User: The target is a flagellar protein from Chloroflexota, possibly just one domain of it: MIKVTRLDQSQLYLNAEFIQSVESTPDTHIVLLNGHSYVVRESDDEVVARIINYRRTVNGAEPGLGRAALHLVSNE

The starting binder is a nanobody: EVQLVESGGGVVQPGGSLRLSCAASGFTLSDYTMYWYRQAAGIERELIAAINSGGRIVYVDSVKGRFTISRDNSENTMYLQMNSLRAEDTGLYYCARPPEPGSYWTLSARDMESWGQGTLVTVSS

The predicted pose of the binder on its target:
């Protein structure tokens, strides 16, 4: 979940995994995969940073599958 | 024809530096939000840095302060300067372009229209 602030100063949490796109024109618009959208006070780059950091946190730490990475070096 | 070609990958020791390039052809790179993704073995591609057409830049926290995204409009090329490299930075690095120009951020890898072939970065002692 990421926290965002609506134009009326109310706050809400959005599931970052369901966000499709973000654009500033000039207010930040967040469009969800289901077509719903929100207008928020945070800048577009701040919203995007929150989304990508949430997704990395949910996906966990760096992978412990270093053997698979070695096989990538050898070419498929 | 739209093409993206990454280069600059290699083998480096921890703490080292590399500069990746993403050379674009068939479109004007500065008109698009452009993305760097990386893919470590066994995981899906992850967005690590992006720059939009308006010059706004984002980084995932794990690379912020170590990586710098930039572009050279005269060369139609995007760059990723990677400093203080760590073992967990090992992987294939891709640049990607969304389907439409503009400053909007597309945040799913599946929505990208064009990908480069990737450049391999290996950080090992």
């Amino acid at each position: 979940m990421i926290k965002v602030t609506r134009l009326d100063q109310s706050q809400l949490y959005l599931n970052a995994e369901f966000i499709q796109s973000v654009e500033s024109t000039p207010d930040t618009h967040i469009v969800l995969l289901n077509g719903h959208s929100y207008v928020v006070r945070e800048s577009d780059d701040e919203v995007v940073a929150r989304i990508i950091n949430y997704r990395r946190t949910v996906n966990g730490a760096e992978p412990g599958l270093g053997r698979a990475a070695l096989h990538l070096v050898s070419n498929e | 024809e739209v093409q993206l070609v990454e280069s600059g990958g290699g083998v480096v020791q921890p703490g080292g530096s590399l500069r990746l390039s993403c050379a674009a052809s068939g479109f004007t790179l500065s008109d698009y939000t452009m993305y760097w993704y990386r893919q470590a073995a066994g995981i899906e591609r992850e967005l690590i840095a992006a720059i939009n057409s308006g010059g706004r830049i984002v980084y995932v926290d794990s690379v912020k302060g170590r990586f710098t995204i930039s572009r050279d409009n005269s060369e139609n090329t995007m760059y990723l300067q990677m400093n203080s490299l760590r073992a967990e930075d090992t992987g294939l690095y891709y640049c990607a372009r969304p389907p439409e120009p503009g400053s909007y951020w597309t945040l799913s890898a599946r929505d990208m229209e064009s990908w480069g072939q990737g450049t391999l970065v290996t950080v090992s002692s």

How does it sit on the target?

Model: All structures and outcomes here are computed predictions, not measurements. Numbering runs sequentially along each chain rather than by an antibody scheme.

In the binder's CDR3, Y104 rests on target E23, W105 on target V22, D44 and V48, and L107 on target V48 and I51. In CDR2, binder R56 forms salt bridges with target D44 and D45, and V58 meets target V48. Framework residues L47, V60 and D61 cover the target helix around I52 and N53, while E46 and S62 engage the target's own R56.

User: True or false: V58→W + D111→T makes the nanobody a weaker binder.

Model: True, it is predicted to be weaker. Binder V58 lies against target V48, whereas binder D111 has no steady partner. The variant cannot be placed reliably. Tryptophan may crowd the helix, but this step does not separate the mutations. The start remains the incumbent, the best design so far.

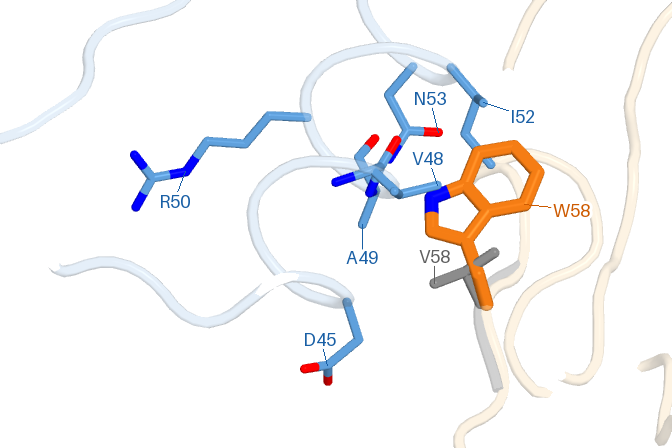
V58→W laid onto the earlier pose near target D45, V48 and I52, with the old side chain gray, the new one orange and target residues blue. Here and below, any dashes link polar atoms that lie close in one sampled model; the text counts only contacts that most of the models share.

User: What's the binding verdict on D111→S?

Model: Indifferent: no real change is predicted. Neither aspartate nor serine at this CDR3 position keeps a steady hold on the target. The pose shifts and binder E46 moves away from the like charge of target E62, without evident benefit. The incumbent stays.

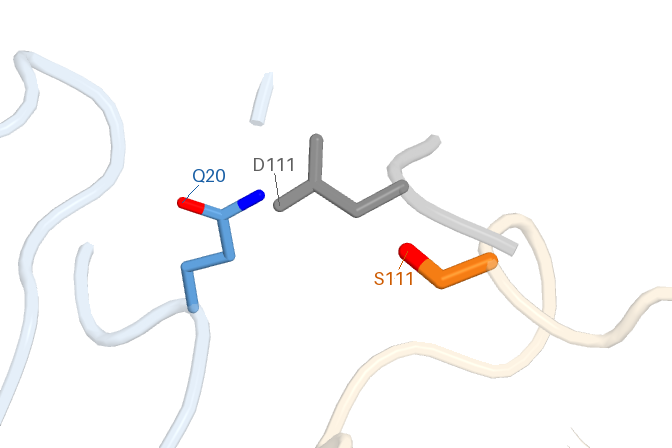
D111→S, shown with target Q20.

User: Does S108→L make this a better or a worse binder?

Model: A better binder, by prediction. In CDR3, serine only grazes target R55, whereas leucine packs against target Q20 and L33. The pose adjusts: binder L107 gains contact with target V22, binder D111 hydrogen-bonds to target Q20, and binder E46 leaves target E62. The larger nonpolar side chain probably buries surface that serine leaves open. This variant becomes the incumbent.

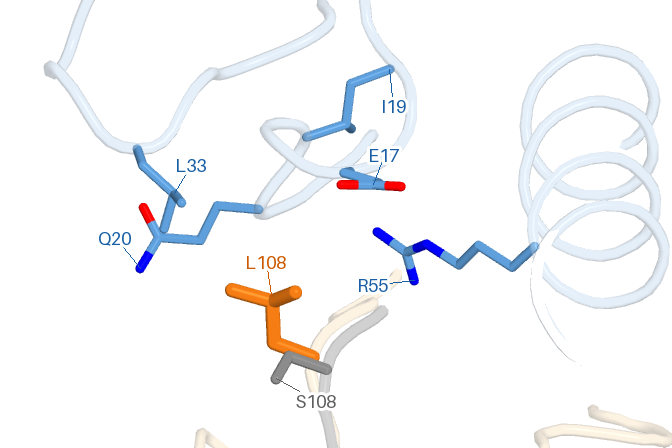
S108→L among target Q20, L33 and R55.

User: How is the thermodynamic favorability of binding affected by R110→N?

Model: It is predicted to be essentially unaffected. Binder R110, in CDR3, merely brushes target L33, and asparagine makes no lasting contact, so there seems little to lose or gain. The mutation is not kept.

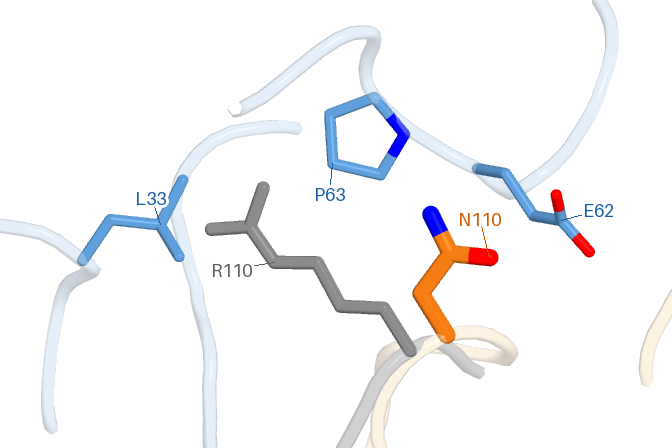
R110→N, shown with target L33, E62 and P63.

User: How does L107→Y look for binding?

Model: Poor; predicted binding deteriorates sharply. In the incumbent, binder L107 nestles among target S21, V22, V48 and I51, between strand and helix, while its backbone hydrogen-bonds to target Q20 and R55. With tyrosine, no dependable pose emerges. Its long, rigid side chain probably fits this largely nonpolar hollow badly. Leucine stays.

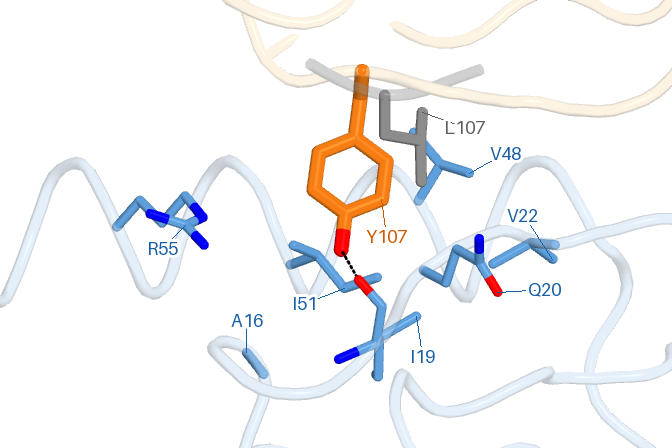
L107→Y among target Q20, V22, V48 and I51.

User: Is V58→Y + L107→E expected to be affinity-enhancing or affinity-reducing?

Model: It is expected to be strongly reducing. The incumbent's V58 lies against target D45 and V48, and its L107 fills the hollow. The variant has no trustworthy placement. Burying glutamate's charge could be costly, and tyrosine could crowd the helix, but their shares cannot be told apart. Neither is kept.

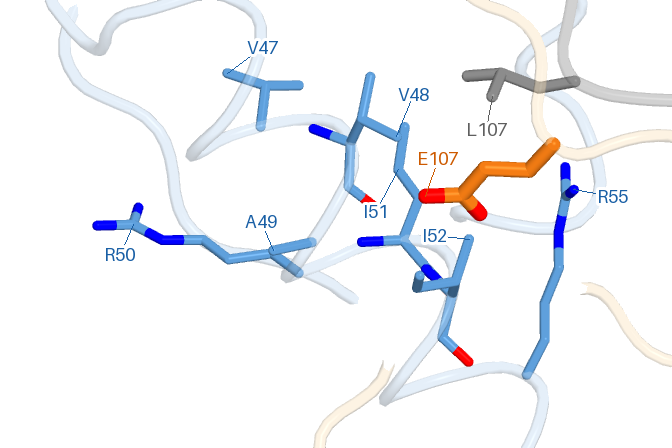
L107→E laid onto the earlier pose near target V48, I51 and R55.

User: True or false: L107→W weakens binding.

Model: True, it is predicted to become far weaker. Leucine's packing between target V22 and I51 gives way to an uncertain pose. Tryptophan is hydrophobic too, so the likely trouble is its size and flat shape. The incumbent stands.

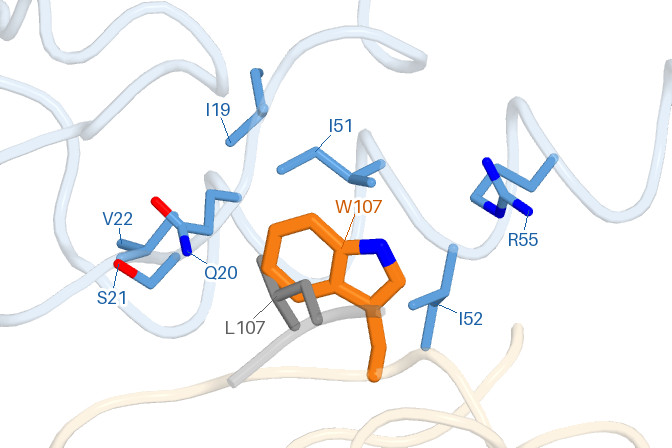
L107→W among target S21, V22, I51 and R55.

User: What's the verdict on the binder's R56→K?

Model: Favorable: stronger binding is predicted. The CDR2 arginine forms salt bridges with target D44 and D45. Lysine keeps the bridge to D44 and packs against both. It still offers a positive charge to this acidic patch, and its slimmer tip may settle more comfortably against the helix. The new incumbent carries R56→K + S108→L.

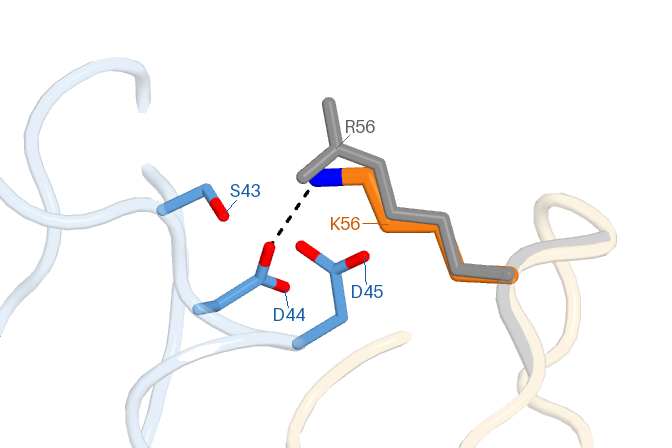
R56→K beside target S43, D44 and D45.

User: Would L107→D turn that into a better or a worse binder?

Model: A much worse binder, as modelled. Where leucine contacts target V22, V48 and I51, aspartate yields no reliable arrangement. A short, charged side chain would presumably give up water here and get little from its nonpolar neighbors in return. The incumbent is unchanged.

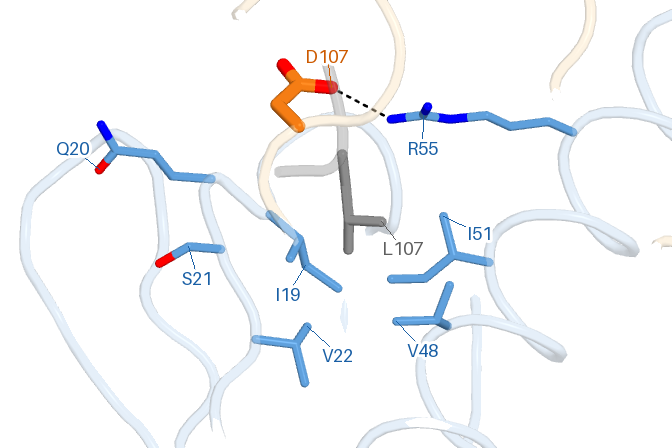
L107→D among target V22, V48, I51 and R55.

User: What does L108→E do to the thermodynamic favorability of binding?

Model: It goes down steeply in the prediction. Glutamate forms a salt bridge with target R55 but gives up leucine's packing on target Q20 and L33. Binder L107 also loses target V22, and binder E46 stops packing against target R56. The new charge pair apparently cannot repay the lost packing, so L108 stays.

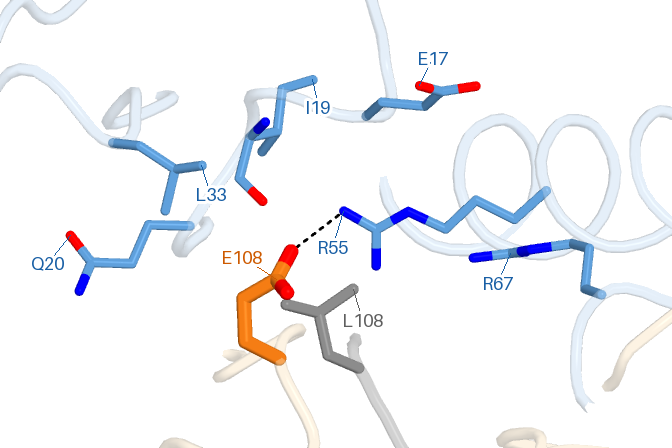
L108→E among target Q20, L33 and R55.

User: How does A109→P + R110→E look?

Model: Unremarkable, with predicted binding about the same. Neither alanine nor proline at binder position 109 holds the target, and glutamate at 110 loses only arginine's faint touch on target L33. This stretch of CDR3 seems peripheral enough to tolerate even a charge reversal. The pair is not carried forward.

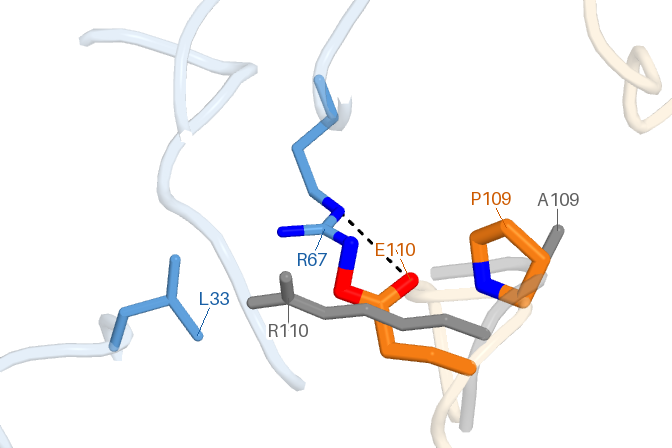
A109→P + R110→E, shown with target L33 and R67.

User: Is L107→F expected to enhance or reduce affinity?

Model: It is expected to reduce it greatly. Phenylalanine touches the same target residues as leucine and also packs on target I19 and Q20, but the backbone hydrogen bonds to target Q20 and R55 disappear. In the shifted pose, binder T106 gains a hydrogen bond to the backbone of target Q20, while binder L108 and D111 lose that residue and binder E46 loses its packing on target R56. The ring seems to fit only by displacing the loop. The incumbent holds.

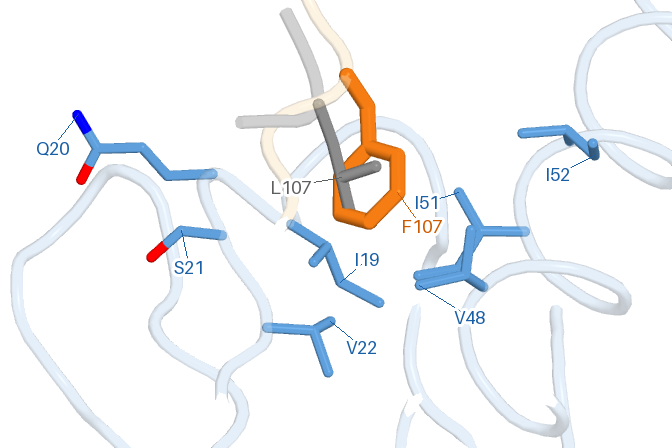
L107→F among target I19, Q20, V22, V48 and I51.

User: True or false: L107→T makes the nanobody a weaker binder.

Model: True, it is predicted to be weaker. Threonine keeps both backbone hydrogen bonds and adds hydrogen bonds to target R55 and the backbone of target I19. Of leucine's packing partners, however, only target I51 remains, and the pose shifts, with binder L108 and D111 losing target Q20. Polar bonds apparently do not make up for an underfilled hollow. Leucine is retained.

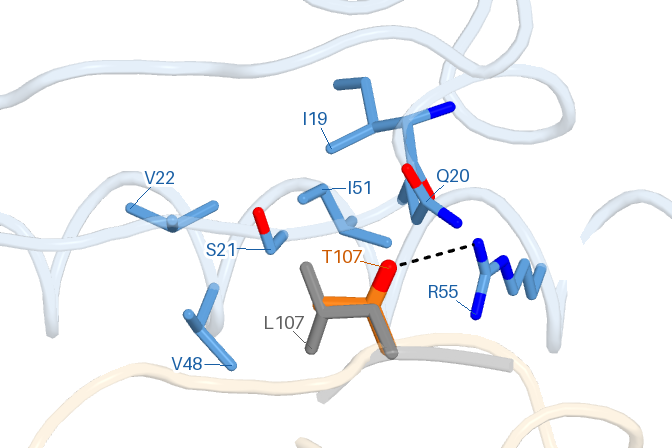
L107→T among target I19, Q20, I51 and R55.

User: What's the binding verdict on W105→R?

Model: Unfavorable: far weaker binding is predicted. Binder W105 pairs backbone to backbone with target V22, lies against target V22, D44 and V48, and hydrogen-bonds to D44. The arginine variant cannot be positioned with confidence. Despite the acidic residues nearby, a flexible positive side chain probably cannot replace the broad ring. The incumbent keeps W105.

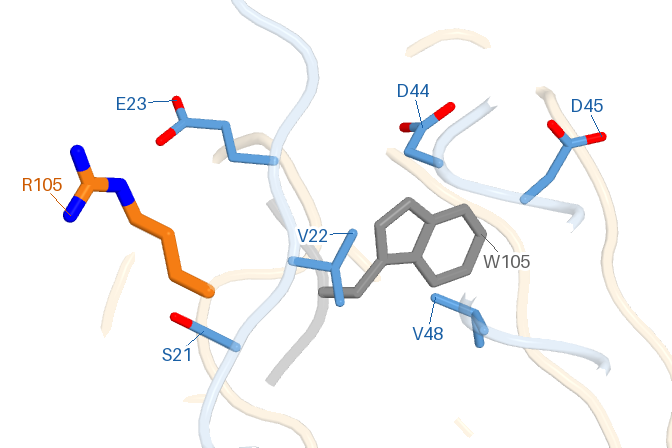
W105→R laid onto the earlier pose near target V22, D44 and V48.

User: Does K56→H + W105→Q give a better or a worse binder?

Model: A far worse one is predicted, and its pose is unresolved. Histidine, mostly neutral, would probably weaken the attraction that binder K56 has for target D44, and glutamine lacks tryptophan's surface for covering target V22 and V48. This step isolates neither mutation, and both are dropped.

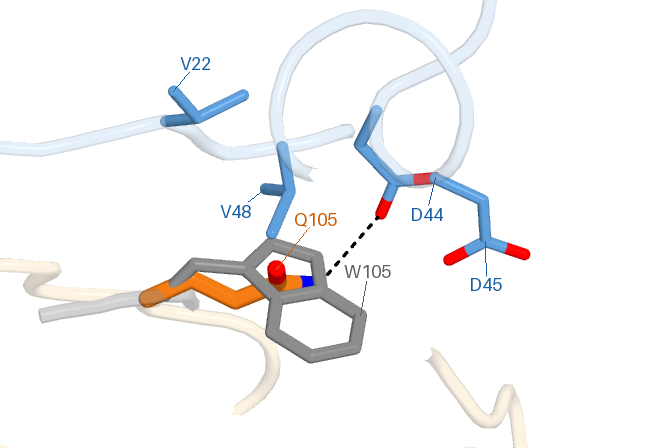
W105→Q among target V22, D44, D45 and V48.

User: How is the favorability of binding affected by Y104→K + A109→E?

Model: It goes up, as computed. In CDR3, tyrosine rests on target E23, whereas lysine packs against both target S21 and E23. Its positive charge may suit E23, although no salt bridge is modelled. Binder position 109 has no steady contact before or after. The contacts point toward lysine, but neither mutation can be credited alone. Both enter the incumbent.

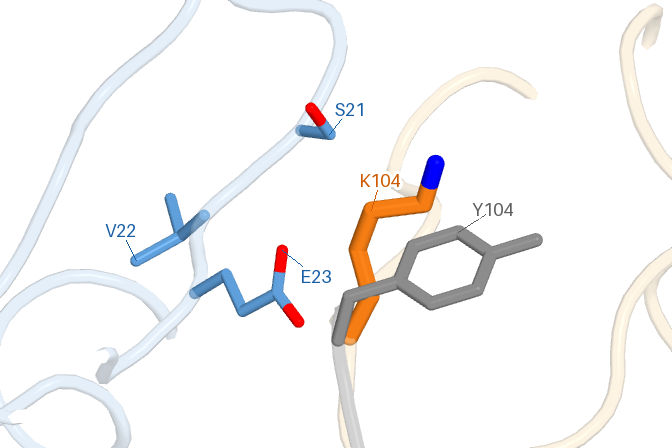
Y104→K beside target S21, V22 and E23.

User: Which design is best overall?

Model: The one carrying R56→K + Y104→K + S108→L + A109→E: EVQLVESGGGVVQPGGSLRLSCAASGFTLSDYTMYWYRQAAGIERELIAAINSGGKIVYVDSVKGRFTISRDNSENTMYLQMNSLRAEDTGLYYCARPPEPGSKWTLLERDMESWGQGTLVTVSS

It is predicted to bind far better than the start, with moderate confidence in the modelled interface.

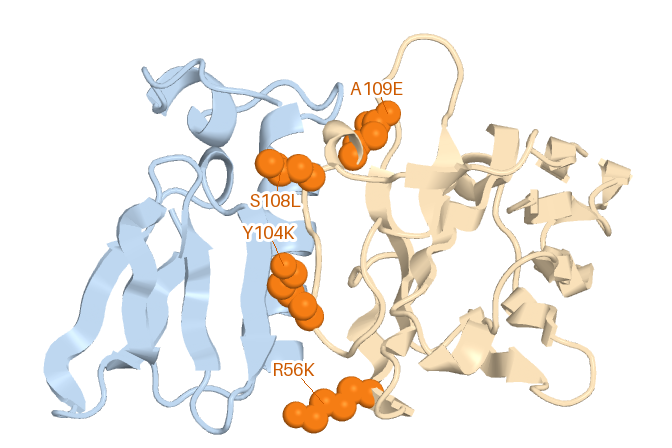
The whole final complex, with the target pale blue, the binder pale orange and side chains that differ from the start as orange spheres.

User: What does this target want from a binder?

Model: The predictions favor a well-fitted hydrophobic CDR3 core: tryptophan at 105 over target V22 and V48, leucine at 107 among target V22, V48 and I51, and leucine at 108 against target Q20 and L33. Backbone hydrogen bonds tie this loop to target Q20, V22 and R55.

Around that core, they favor lysine at binder position 56 beside target D44 and D45 and, as a pair, lysine at 104 with glutamate at 109. Compact V58 and the framework cover the helix, though larger residues at 58 appear only in double mutations and the framework contacts are untested. Binder positions 109 and 110 look tolerant.

The predictions disfavor aromatic, acidic or small polar residues at 107, glutamate at 108, and arginine in place of W105. An extra salt bridge or hydrogen bond appears to be a poor trade when it costs the core its packing.